# Fitting an antibody Fv to a cupin domain

How can one binding surface accommodate both a loop of glycine and alanine, with few side chains to grip, and strands that mix charged and hydrophobic residues? That is the chemical problem at this site on the target, an (S)-ureidoglycine aminohydrolase cupin domain-containing protein. All structures here, and every verdict on whether a change helps, harms or spares binding, are computed, not measured.

Target sequence: MSGDGGGTDETGAAGATGAAGAVRLTPGEVTDAATRPLAHEPVPDDQVVAGAPTTAYGELDVSADGARELGVWEMTPGAMRDTESDEVFLVIAGRATVEFIDPALPAIELAPGSLVRLEAGMRTVWTVHETLRKLYVAP

Starting Fv: VH: EVQLQQSGAELVRPGALVKLSCKASGFTYNSILIHWVKQRPEQGLEWIGWIFLLNGSTIYDPRFRGKASITADTSSNTAYLQLSSLTSEDAAVYYCATTPAVFALGMDYWGQGTTLTVSA VL: DIQMTQSPSSLFASLGGKVTITCKASQDVDDFLAWFQHKPGKGPRLLIHYASRLQPGIPSRFSGSGSGRDYSFSISNLEPEDIATYYCLQYYNPYTFGGGTKLEIK

Predicted starting complex, target first:
């Protein structure tokens, strides 16, 4: 789960969705990941690098053993520093630049269709140019 | 190429108000910070504040609250620094600065500077 | 509000020598610490960011180190072009310059 405000998403989300298997996609039904409404929270002040960005996420499917989560994450324009967790994500809307503080890697430019793997402990800065929504699988 | 073009030198009277400009160009996106920095030979560099050009949000160093007001015109990618109730302490060179990427540091492109002179 | 204490305020050094400048932050800045060179009649030039990372095109004789609250900047093999004032900048929250160090070469 990249780009969230540390414990804020977990606090709200964990309490609401903590039961294993409680959030599952229904077989055979279409889920609109691209446009479903998400509840945004401000990025914590000590993580804001520019603007007044907000983030949101929504779990779509949590495996029965709780080990794998599929969800959507969204960030509004601004810049935020963060520490990443293990995930793979596909950008479905928006544009952003991700800079890697540690380890030092070249910055990446994100657009719809971008597929990226993040490792736990990566320190990053996300600069969102147009509201970015990504589908993620964690880990 | 990233460029910051600042307005020309100003000569103003004590107690007056002045508005300096900084036009940004060469960026793909206007989701960038424009910083204002004051430079006096005996006092060095002082960070005044930044504006996020996309939406106009600002942060100031506490020492400049009440003195400085940073605004922007998003249609022209121009940031402004307004200084009020001018005194001799405000005479300085004022720089704007930015970067397309913010992690490393938001100040690797600088305008040419605007000299402000305050004289009776 | 994070305060930066930069030492010394001025230095004299010899060509080919080495100088070291220090900055101390009033609180941990998590390596969000930069070093700038400023010459008369020119805008500041970013040399080092994130405490120790050289900007592209900056010679390796410039170096930075430190962590937490305590940071150092060194120039080895001093050249005439290094005559300038040097500033640290914390950019953890939000931005604060050090007082500067004027370097003169004799």
């Amino acid at each position: 789960m990249s780009g969230d405000g540390g414990g804020t998403d977990e606090t709200g989300a964990a309490g609401a969705t903590g039961a294993a298997g409680a959030v599952r996609l229904t077989p055979g039904e279409v889920t609109d990941a691209a446009t479903r409404p998400l509840a945004h929270e401000p990025v914590p002040d000590d993580q804001v690098v520019a603007g007044a960005p907000t983030t949101a996420y929504g779990e779509l499917d949590v495996s029965a053993d709780g080990a794998r989560e599929l969800g959507v994450w969204e960030m509004t324009p601004g810049a935020m520093r963060d520490t990443e967790s293990d995930e793979v994500f596909l950008v479905i809307a928006g544009r952003a630049t991700v800079e890697f503080i540690d380890p030092a890697l070249p910055a990446i430019e994100l657009a719809p269709g971008s597929l990226v793997r993040l490792e736990a402990g990566m320190r990053t800065v996300w600069t969102v140019h147009e509201t970015l929504r990504k589908l993620y699988v964690a880990p | 190429e990233v460029q910051l073009q600042q307005s020309g030198a100003e000569l103003v009277r004590p107690g007056a108000l002045v508005k300096l400009s900084c036009k940004a160009s060469g960026f793909t996106y206007n989701s960038i910070l424009i910083h204002w920095v004051k430079q006096r030979p005996e006092q060095g560099l002082e960070w005044i504040g930044w504006i996020f050009l996309l939406n106009g949000s600002t942060i100031y160093d506490p020492r400049f609250r009440g003195k400085a007001s940073i605004t922007a015109d998003t249609s022209s990618n121009t940031a402004y620094l307004q200084l009020s109730s001018l005194t001799s302490e405000d005479a300085a060179v004022y720089y704007c600065a930015t970067t397309p990427a913010v992690f490393a540091l938001g100040m690797d492109y600088w305008g040419q500077g605007t000299t402000l002179t305050v004289s009776a | 509000d994070i305060q930066m204490t930069q030492s010394p305020s001025s230095l004299f050094a010899s060509l080919g020598g080495k100088v070291t400048i220090t900055c101390k932050a009033s609180q941990d800045v998590d390596d969000f610490l930069a070093w700038f060179q400023h010459k008369p009649g020119k805008g500041p030039r970013l040399l080092i960011h994130y405490a120790s990372r050289l900007q592209p095109g900056i010679p390796s004789r410039f170096s930075g180190s430190g962590s937490g609250r305590d940071y150092s900047f060194s120039i080895s093999n001093l050249e005439p072009e290094d005559i300038a004032t040097y500033y640290c900048l914390q950019y953890y929250n939000p931005y604060t310059f050090g007082g500067g160090t004027k370097l003169e070469i004799k």

H: and L: mark the binder's heavy and light chains, and unprefixed residues belong to the target. Numbering runs sequentially along each chain. Each variant is built on and compared with the template, the best design so far.

## Variant 1

Problem: What does H:p.Leu33Lys + L:p.Phe32Arg, in CDR-H1 and CDR-L1, do to the starting design?

Solution: The pair is predicted to be severely damaging. In the template, H:Leu33 packs against Ala50, and L:Phe32 against Arg81 and Ile101. The variant has no reliable pose. Positive charges plausibly suit neither a methyl group nor a neighboring arginine, though the blame cannot be divided. The template stays.

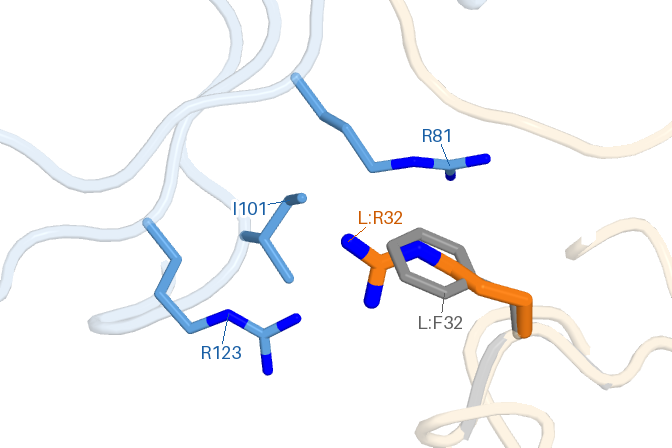
L:p.Phe32Arg laid onto the template's pose near Arg81, Ile101 and Arg123, with the old side chain gray, the new one orange and target residues blue. Only one of the repeated predictions is pictured each time, with dashes for its possible hydrogen bonds; the text goes by what most predictions agree on, which may be fewer bonds.

## Variant 2

Problem: How does L:p.Arg53Lys, in CDR-L2, compare with the template?

Solution: This replacement is predicted to be tolerated, without gain. Arginine hydrogen-bonds to the backbone of Ile101, whereas lysine bonds to that of Phe100, and both rest against Ala104. Either long, flexible donor apparently serves. Arginine is kept.

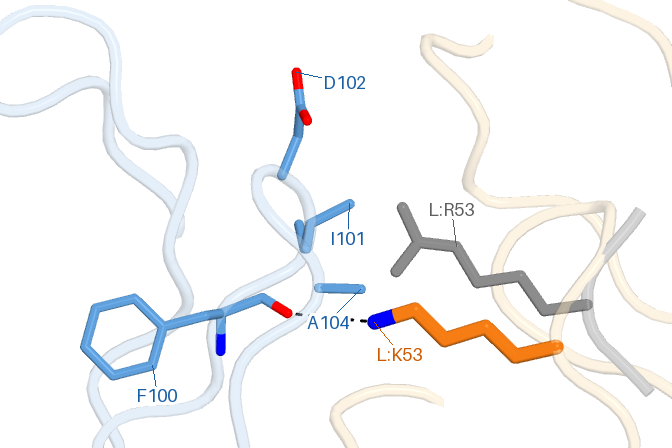
L:p.Arg53Lys near Phe100, Ile101, Asp102 and Ala104.

## Variant 3

Problem: What follows from H:p.Ala101Phe + H:p.Phe103Tyr + L:p.Tyr92Ile, in CDR-H3 and CDR-L3?

Solution: Predicted binding is essentially unchanged. H:Ala101 grazes Glu99, and its successor only grazes Glu109. At H:103, a backbone hydrogen bond to Glu99 gives way to packing, while H:Val102 gains packing and a backbone bond with Thr127. L:Ile92 keeps the bond to Arg81, which comes from the binder's backbone and so needs no particular side chain. Gains and losses may cancel, and nothing is carried forward.

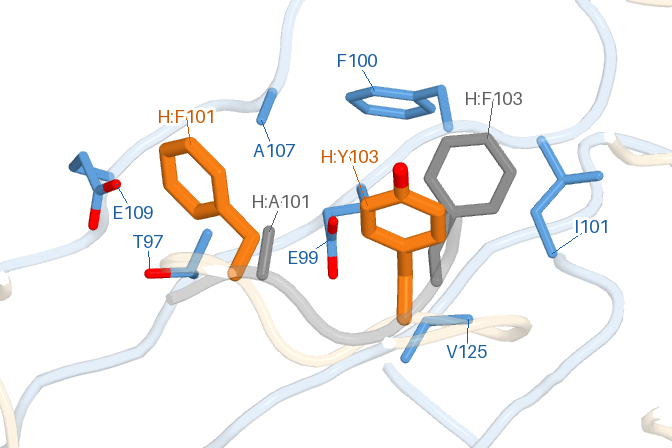
H:p.Phe103Tyr + H:p.Ala101Phe near Thr97, Glu99, Glu109 and Val125.

## Variant 4

Problem: What is the effect of H:p.Ser31Leu + H:p.Phe52Tyr + H:p.Ala101Tyr, one in each heavy-chain CDR?

Solution: By the model, this variant is far less likely to bind, and it cannot be placed with confidence. Leucine cannot make the side-chain hydrogen bond that H:Ser31 offers His129. Tyrosine adds a hydroxyl where H:Phe52 lies against Ala50, Gly51, Pro77 and Gly78, while H:101 has only a glancing contact with Glu99 to lose. Lost bonding or crowding could be responsible. The template stands.

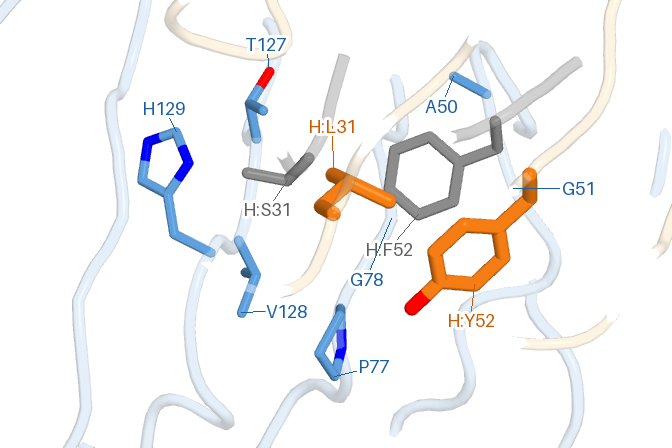
H:p.Phe52Tyr + H:p.Ser31Leu near Ala50, Gly51, Pro77, Gly78 and His129.

## Variant 5

Problem: How does H:p.Tyr29Lys + H:p.Ser57Arg, in CDR-H1 and CDR-H2, fare?

Solution: The combination is computed to be unfavorable. H:Tyr29 packs against Arg95 and His129, but lysine keeps only His129. H:Arg57 lies against Gly51 and Ala52, which serine merely brushes, and the pose shifts. A ring probably suits Arg95 better than another cation does, although either replacement could cause the shift. Neither is kept.

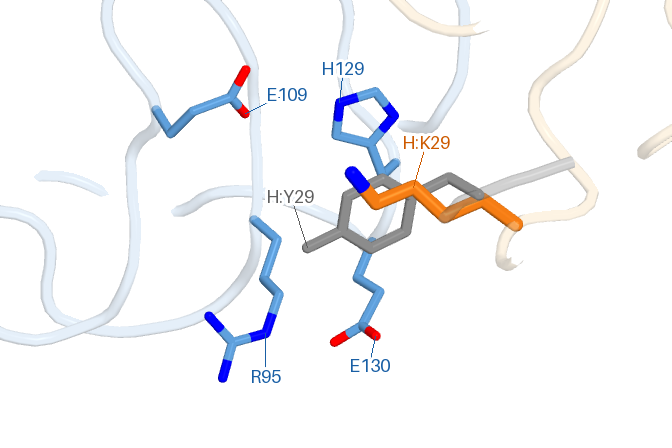
H:p.Tyr29Lys near Arg95, His129 and Glu130.

## Variant 6

Problem: What does H:p.Leu33Tyr do on its own in CDR-H1?

Solution: It is predicted to impair binding greatly. Leucine's contact with Ala50 gives way to no dependable pose at all. Taken with variant 1, this suggests a snug, nonpolar spot with little room for longer, polar-tipped side chains. Leucine remains.

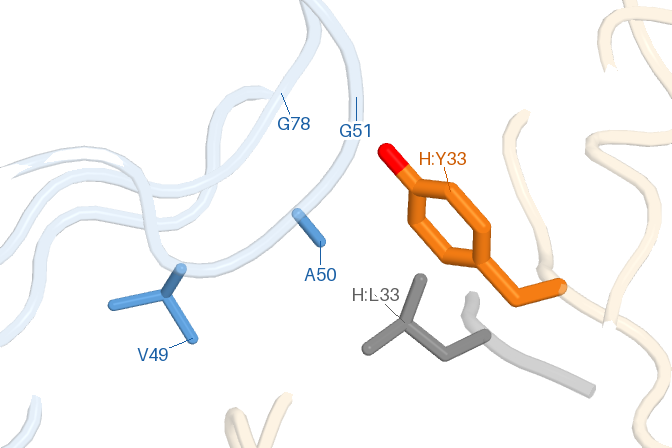
H:p.Leu33Tyr near Val49, Ala50, Gly51 and Gly78.

## Variant 7

Problem: What comes of H:p.Ala101Tyr + L:p.Phe32Ile + L:p.Tyr91Asp, in CDR-H3, CDR-L1 and CDR-L3?

Solution: The set is computed to be roughly neutral. H:Tyr101 settles against Thr97, Glu99 and Ala107, where alanine hardly reaches the target. Meanwhile L:32 loses its packing on Arg81 and Ile101, and L:91 its faint touch on Arg81. The heavy chain may be compensating for the light. H:Tyr101 now also seems an unlikely sole cause of variant 4's result. The template is unchanged.

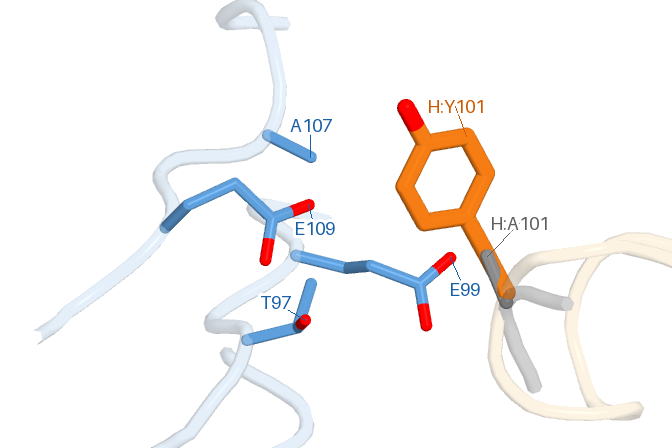
H:p.Ala101Tyr near Thr97, Glu99, Ala107 and Glu109.

## Variant 8

Problem: How does the design respond to H:p.Ser31Gly, in CDR-H1?

Solution: The replacement is predicted to diminish binding sharply. Glycine removes the hydroxyl available to bond with His129, and no trustworthy pose emerges. It may also loosen the loop, but since leucine in variant 4 lacks the hydroxyl too, the hydrogen bond is the simpler explanation. Serine stays.

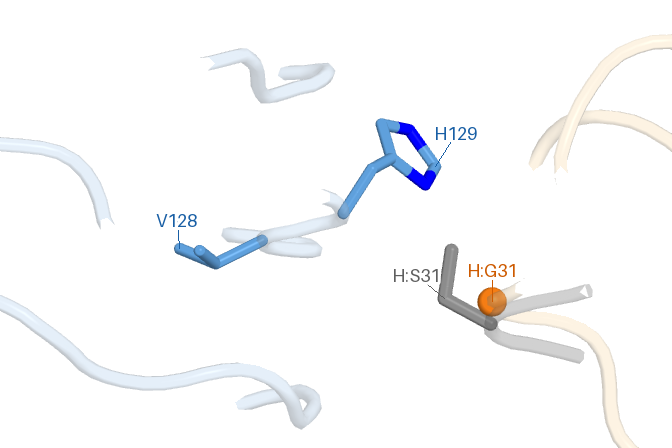
H:p.Ser31Gly near Val128 and His129.

## Variant 9

Problem: What happens with H:p.Val102Ser + L:p.Tyr92Phe, in CDR-H3 and CDR-L3?

Solution: The pair is predicted to boost binding. H:Val102 only skims Glu99, whereas serine hydrogen-bonds to it, a natural pairing of hydroxyl and carboxylate. L:Phe92 keeps the backbone bond to Arg81 and adds packing there. Elsewhere, H:Ser31 packs against His129 and H:Trp50 against Gly51. The credit cannot be split, and both replacements enter the template.

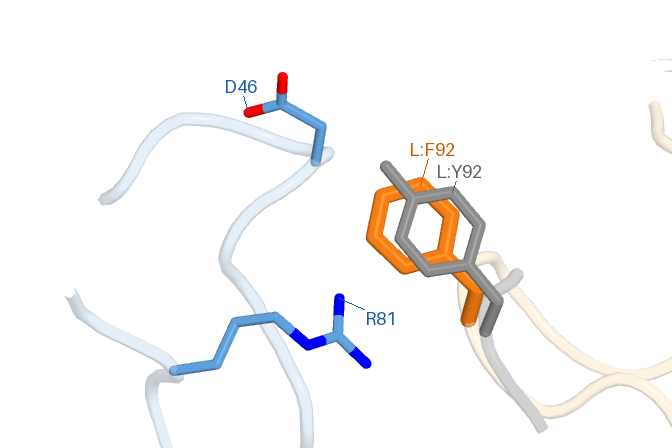
L:p.Tyr92Phe near Asp46 and Arg81.

## Variant 10

Problem: How does H:p.Asn55Asp, in CDR-H2, affect the design?

Solution: It is computed to be favorable. Asparagine has no lasting contact, and aspartate only brushes Gly51 and Ala52, so local contacts explain little. Farther away, L:Asp31 gains a salt bridge with Arg123, L:Phe32 packs against Val125, and L:Tyr50 moves its hydrogen bond from Arg123 to Glu99. H:Trp50 and H:Ser57 lose their packing on Gly51. The Fv may be seated a little differently. This variant becomes the template.

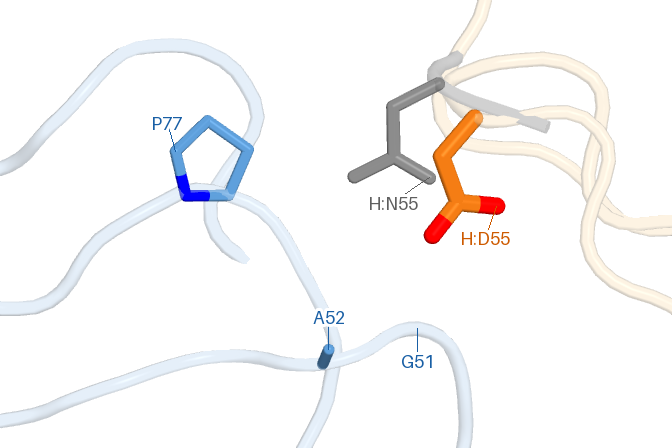
H:p.Asn55Asp near Gly51, Ala52 and Pro77.

## Variant 11

Problem: What does L:p.Tyr91Arg do in CDR-L3?

Solution: By the model, the variant is less likely to bind. A marginal contact with Arg81 becomes a hydrogen bond from the binder's backbone. However, L:Asp31 loses Arg123, L:Phe32 loses Val125, and L:Tyr50 loses its bond to Glu99. A positive charge near Arg81 may unsettle the light chain, which fits the tolerance of aspartate here in variant 7. Tyrosine is retained.

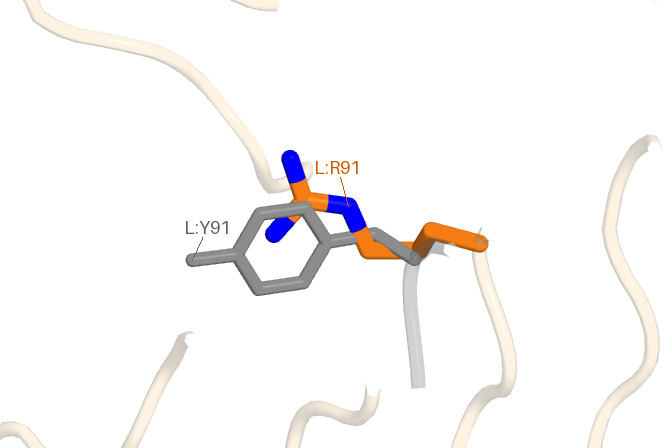
L:p.Tyr91Arg, with no target residue close enough to be drawn.

## Variant 12

Problem: What results from H:p.Asn30Thr + H:p.Thr58Ala + L:p.Phe92Tyr, in CDR-H1, CDR-H2 and CDR-L3?

Solution: Together they are predicted to impair binding. Neither heavy-chain position holds the target before or after, and L:Tyr92 keeps both packing and backbone bonding with Arg81. Elsewhere, L:Asp30 loses a backbone bond and L:Asp31 a salt bridge with Arg123, and L:Phe32 leaves Val125, while L:Tyr50 regains its bond to Arg123. The direct contacts do not explain the decline, so an indirect effect is plausible. The template stays.

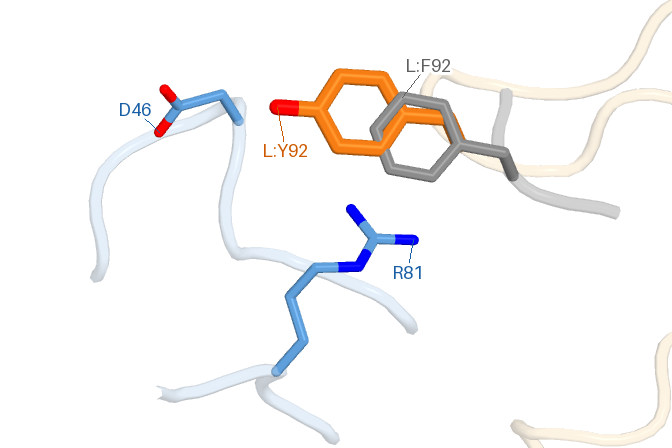
L:p.Phe92Tyr near Asp46 and Arg81.

## Variant 13

Problem: What is the outcome of H:p.Leu54Ser + H:p.Ser102Asn + L:p.Phe32Glu, in CDR-H2, CDR-H3 and CDR-L1?

Solution: The trio is computed to be strongly unfavorable. L:Glu32 forms a salt bridge with Arg81 but gives up the ring's packing on Ile101 and Val125, and L:Asp31 loses its bridge to Arg123. H:Ser54 scarcely reaches Pro77, which leucine packs against. H:Asn102 grazes Glu99 and Ala107, while serine in this template only grazes Glu99. The new ion pair probably cannot repay the lost hydrophobic contact. None is adopted.

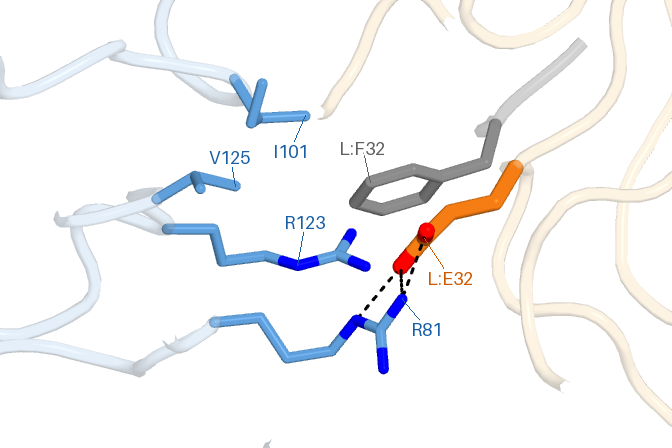
L:p.Phe32Glu near Arg81, Ile101, Arg123 and Val125.

## Variant 14

Problem: Where does H:p.Tyr29Trp + L:p.Asp31Ser + L:p.Tyr50Asn, in CDR-H1, CDR-L1 and CDR-L2, leave the design?

Solution: These replacements are predicted to be tolerated, with no net advantage. H:Trp29 preserves packing on Arg95 and His129 and extends to Glu130, consistent with a preference for a ring. L:Ser31 forfeits the salt bridge with Arg123. L:Asn50 still packs against Ile101 and bonds to its backbone instead of to Glu99, while L:Arg53 gains a bond to the backbone of Leu105. The exchanges seem to balance, and the template is kept.

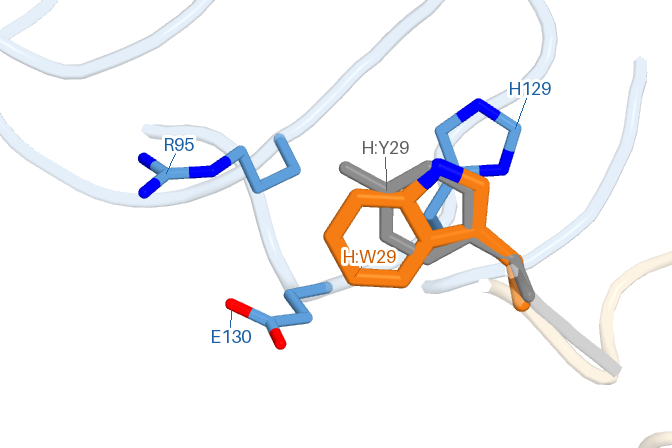
H:p.Tyr29Trp near Arg95, His129 and Glu130.

## Variant 15

Problem: What does H:p.Thr99Ala + H:p.Pro100Gly + H:p.Leu105Val, all in CDR-H3, do?

Solution: The set is predicted to improve binding. None of these positions has a steady target contact before or after, so smaller side chains and a freer backbone may act by letting the loop settle. H:Trp50 and H:Ser57 regain packing on Gly51, and H:Asp55 hydrogen-bonds to the backbone of Ala52. L:Phe32 leaves Val125, and the L:Asp30 backbone bond and L:Asp31 salt bridge with Arg123 disappear, so their loss alone may not explain earlier declines. All three replacements are carried forward.

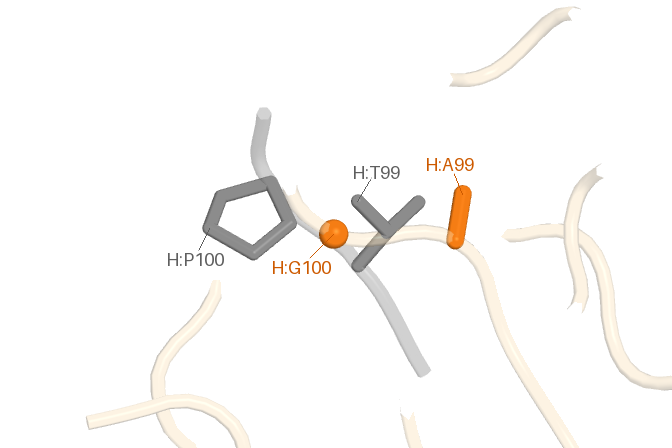
H:p.Thr99Ala + H:p.Pro100Gly, with no target residue close enough to be drawn.

## What this target wants

Variant 15 is the best design overall. It has a confidently modelled interface and, by the model, is far more likely to bind than the starting Fv. It carries H:p.Asn55Asp + H:p.Thr99Ala + H:p.Pro100Gly + H:p.Val102Ser + H:p.Leu105Val + L:p.Tyr92Phe.

Final Fv: VH: EVQLQQSGAELVRPGALVKLSCKASGFTYNSILIHWVKQRPEQGLEWIGWIFLLDGSTIYDPRFRGKASITADTSSNTAYLQLSSLTSEDAAVYYCATAGASFAVGMDYWGQGTTLTVSA VL: DIQMTQSPSSLFASLGGKVTITCKASQDVDDFLAWFQHKPGKGPRLLIHYASRLQPGIPSRFSGSGSGRDYSFSISNLEPEDIATYYCLQYFNPYTFGGGTKLEIK

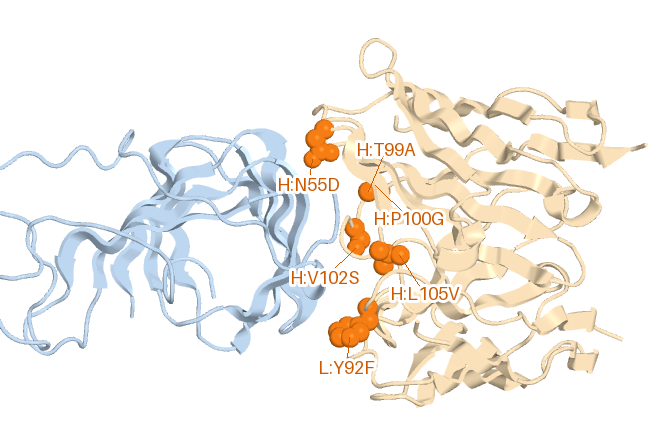
The whole final complex, with the target pale blue, the binder pale orange and side chains that differ from the start as orange spheres.

The predictions favor a close, nonpolar fit around Ala50, Gly51, Pro77 and Gly78, supplied by H:Leu33, H:Trp50, H:Phe52 and H:Leu54, with H:Asp55 bonding to the backbone of Ala52. They favor a small hydroxyl side chain at H:31 for His129 and an aromatic ring at H:29 for Arg95.

In CDR-H3, the favored arrangement has small residues at H:99 and H:100. H:Ser102 and the backbones of H:Phe103 and H:Ala104 bond to Glu99, while the H:Phe103 ring packs against Val49, Ala50, Ala79 and Thr127.

On the light chain, L:Phe32 and L:Tyr50 cover Ile101, L:Asp30 pairs with Arg123, and the backbones of L:Tyr91 and L:Phe92 hold Arg81. Either arginine or lysine at L:53 can reach the target's backbone.

The predictions argue most clearly against tyrosine at H:33, glycine at H:31 and arginine at L:91, each tested alone. Charged residues at H:29, H:33 or L:32 also look unfavorable, though that evidence comes only from combined replacements.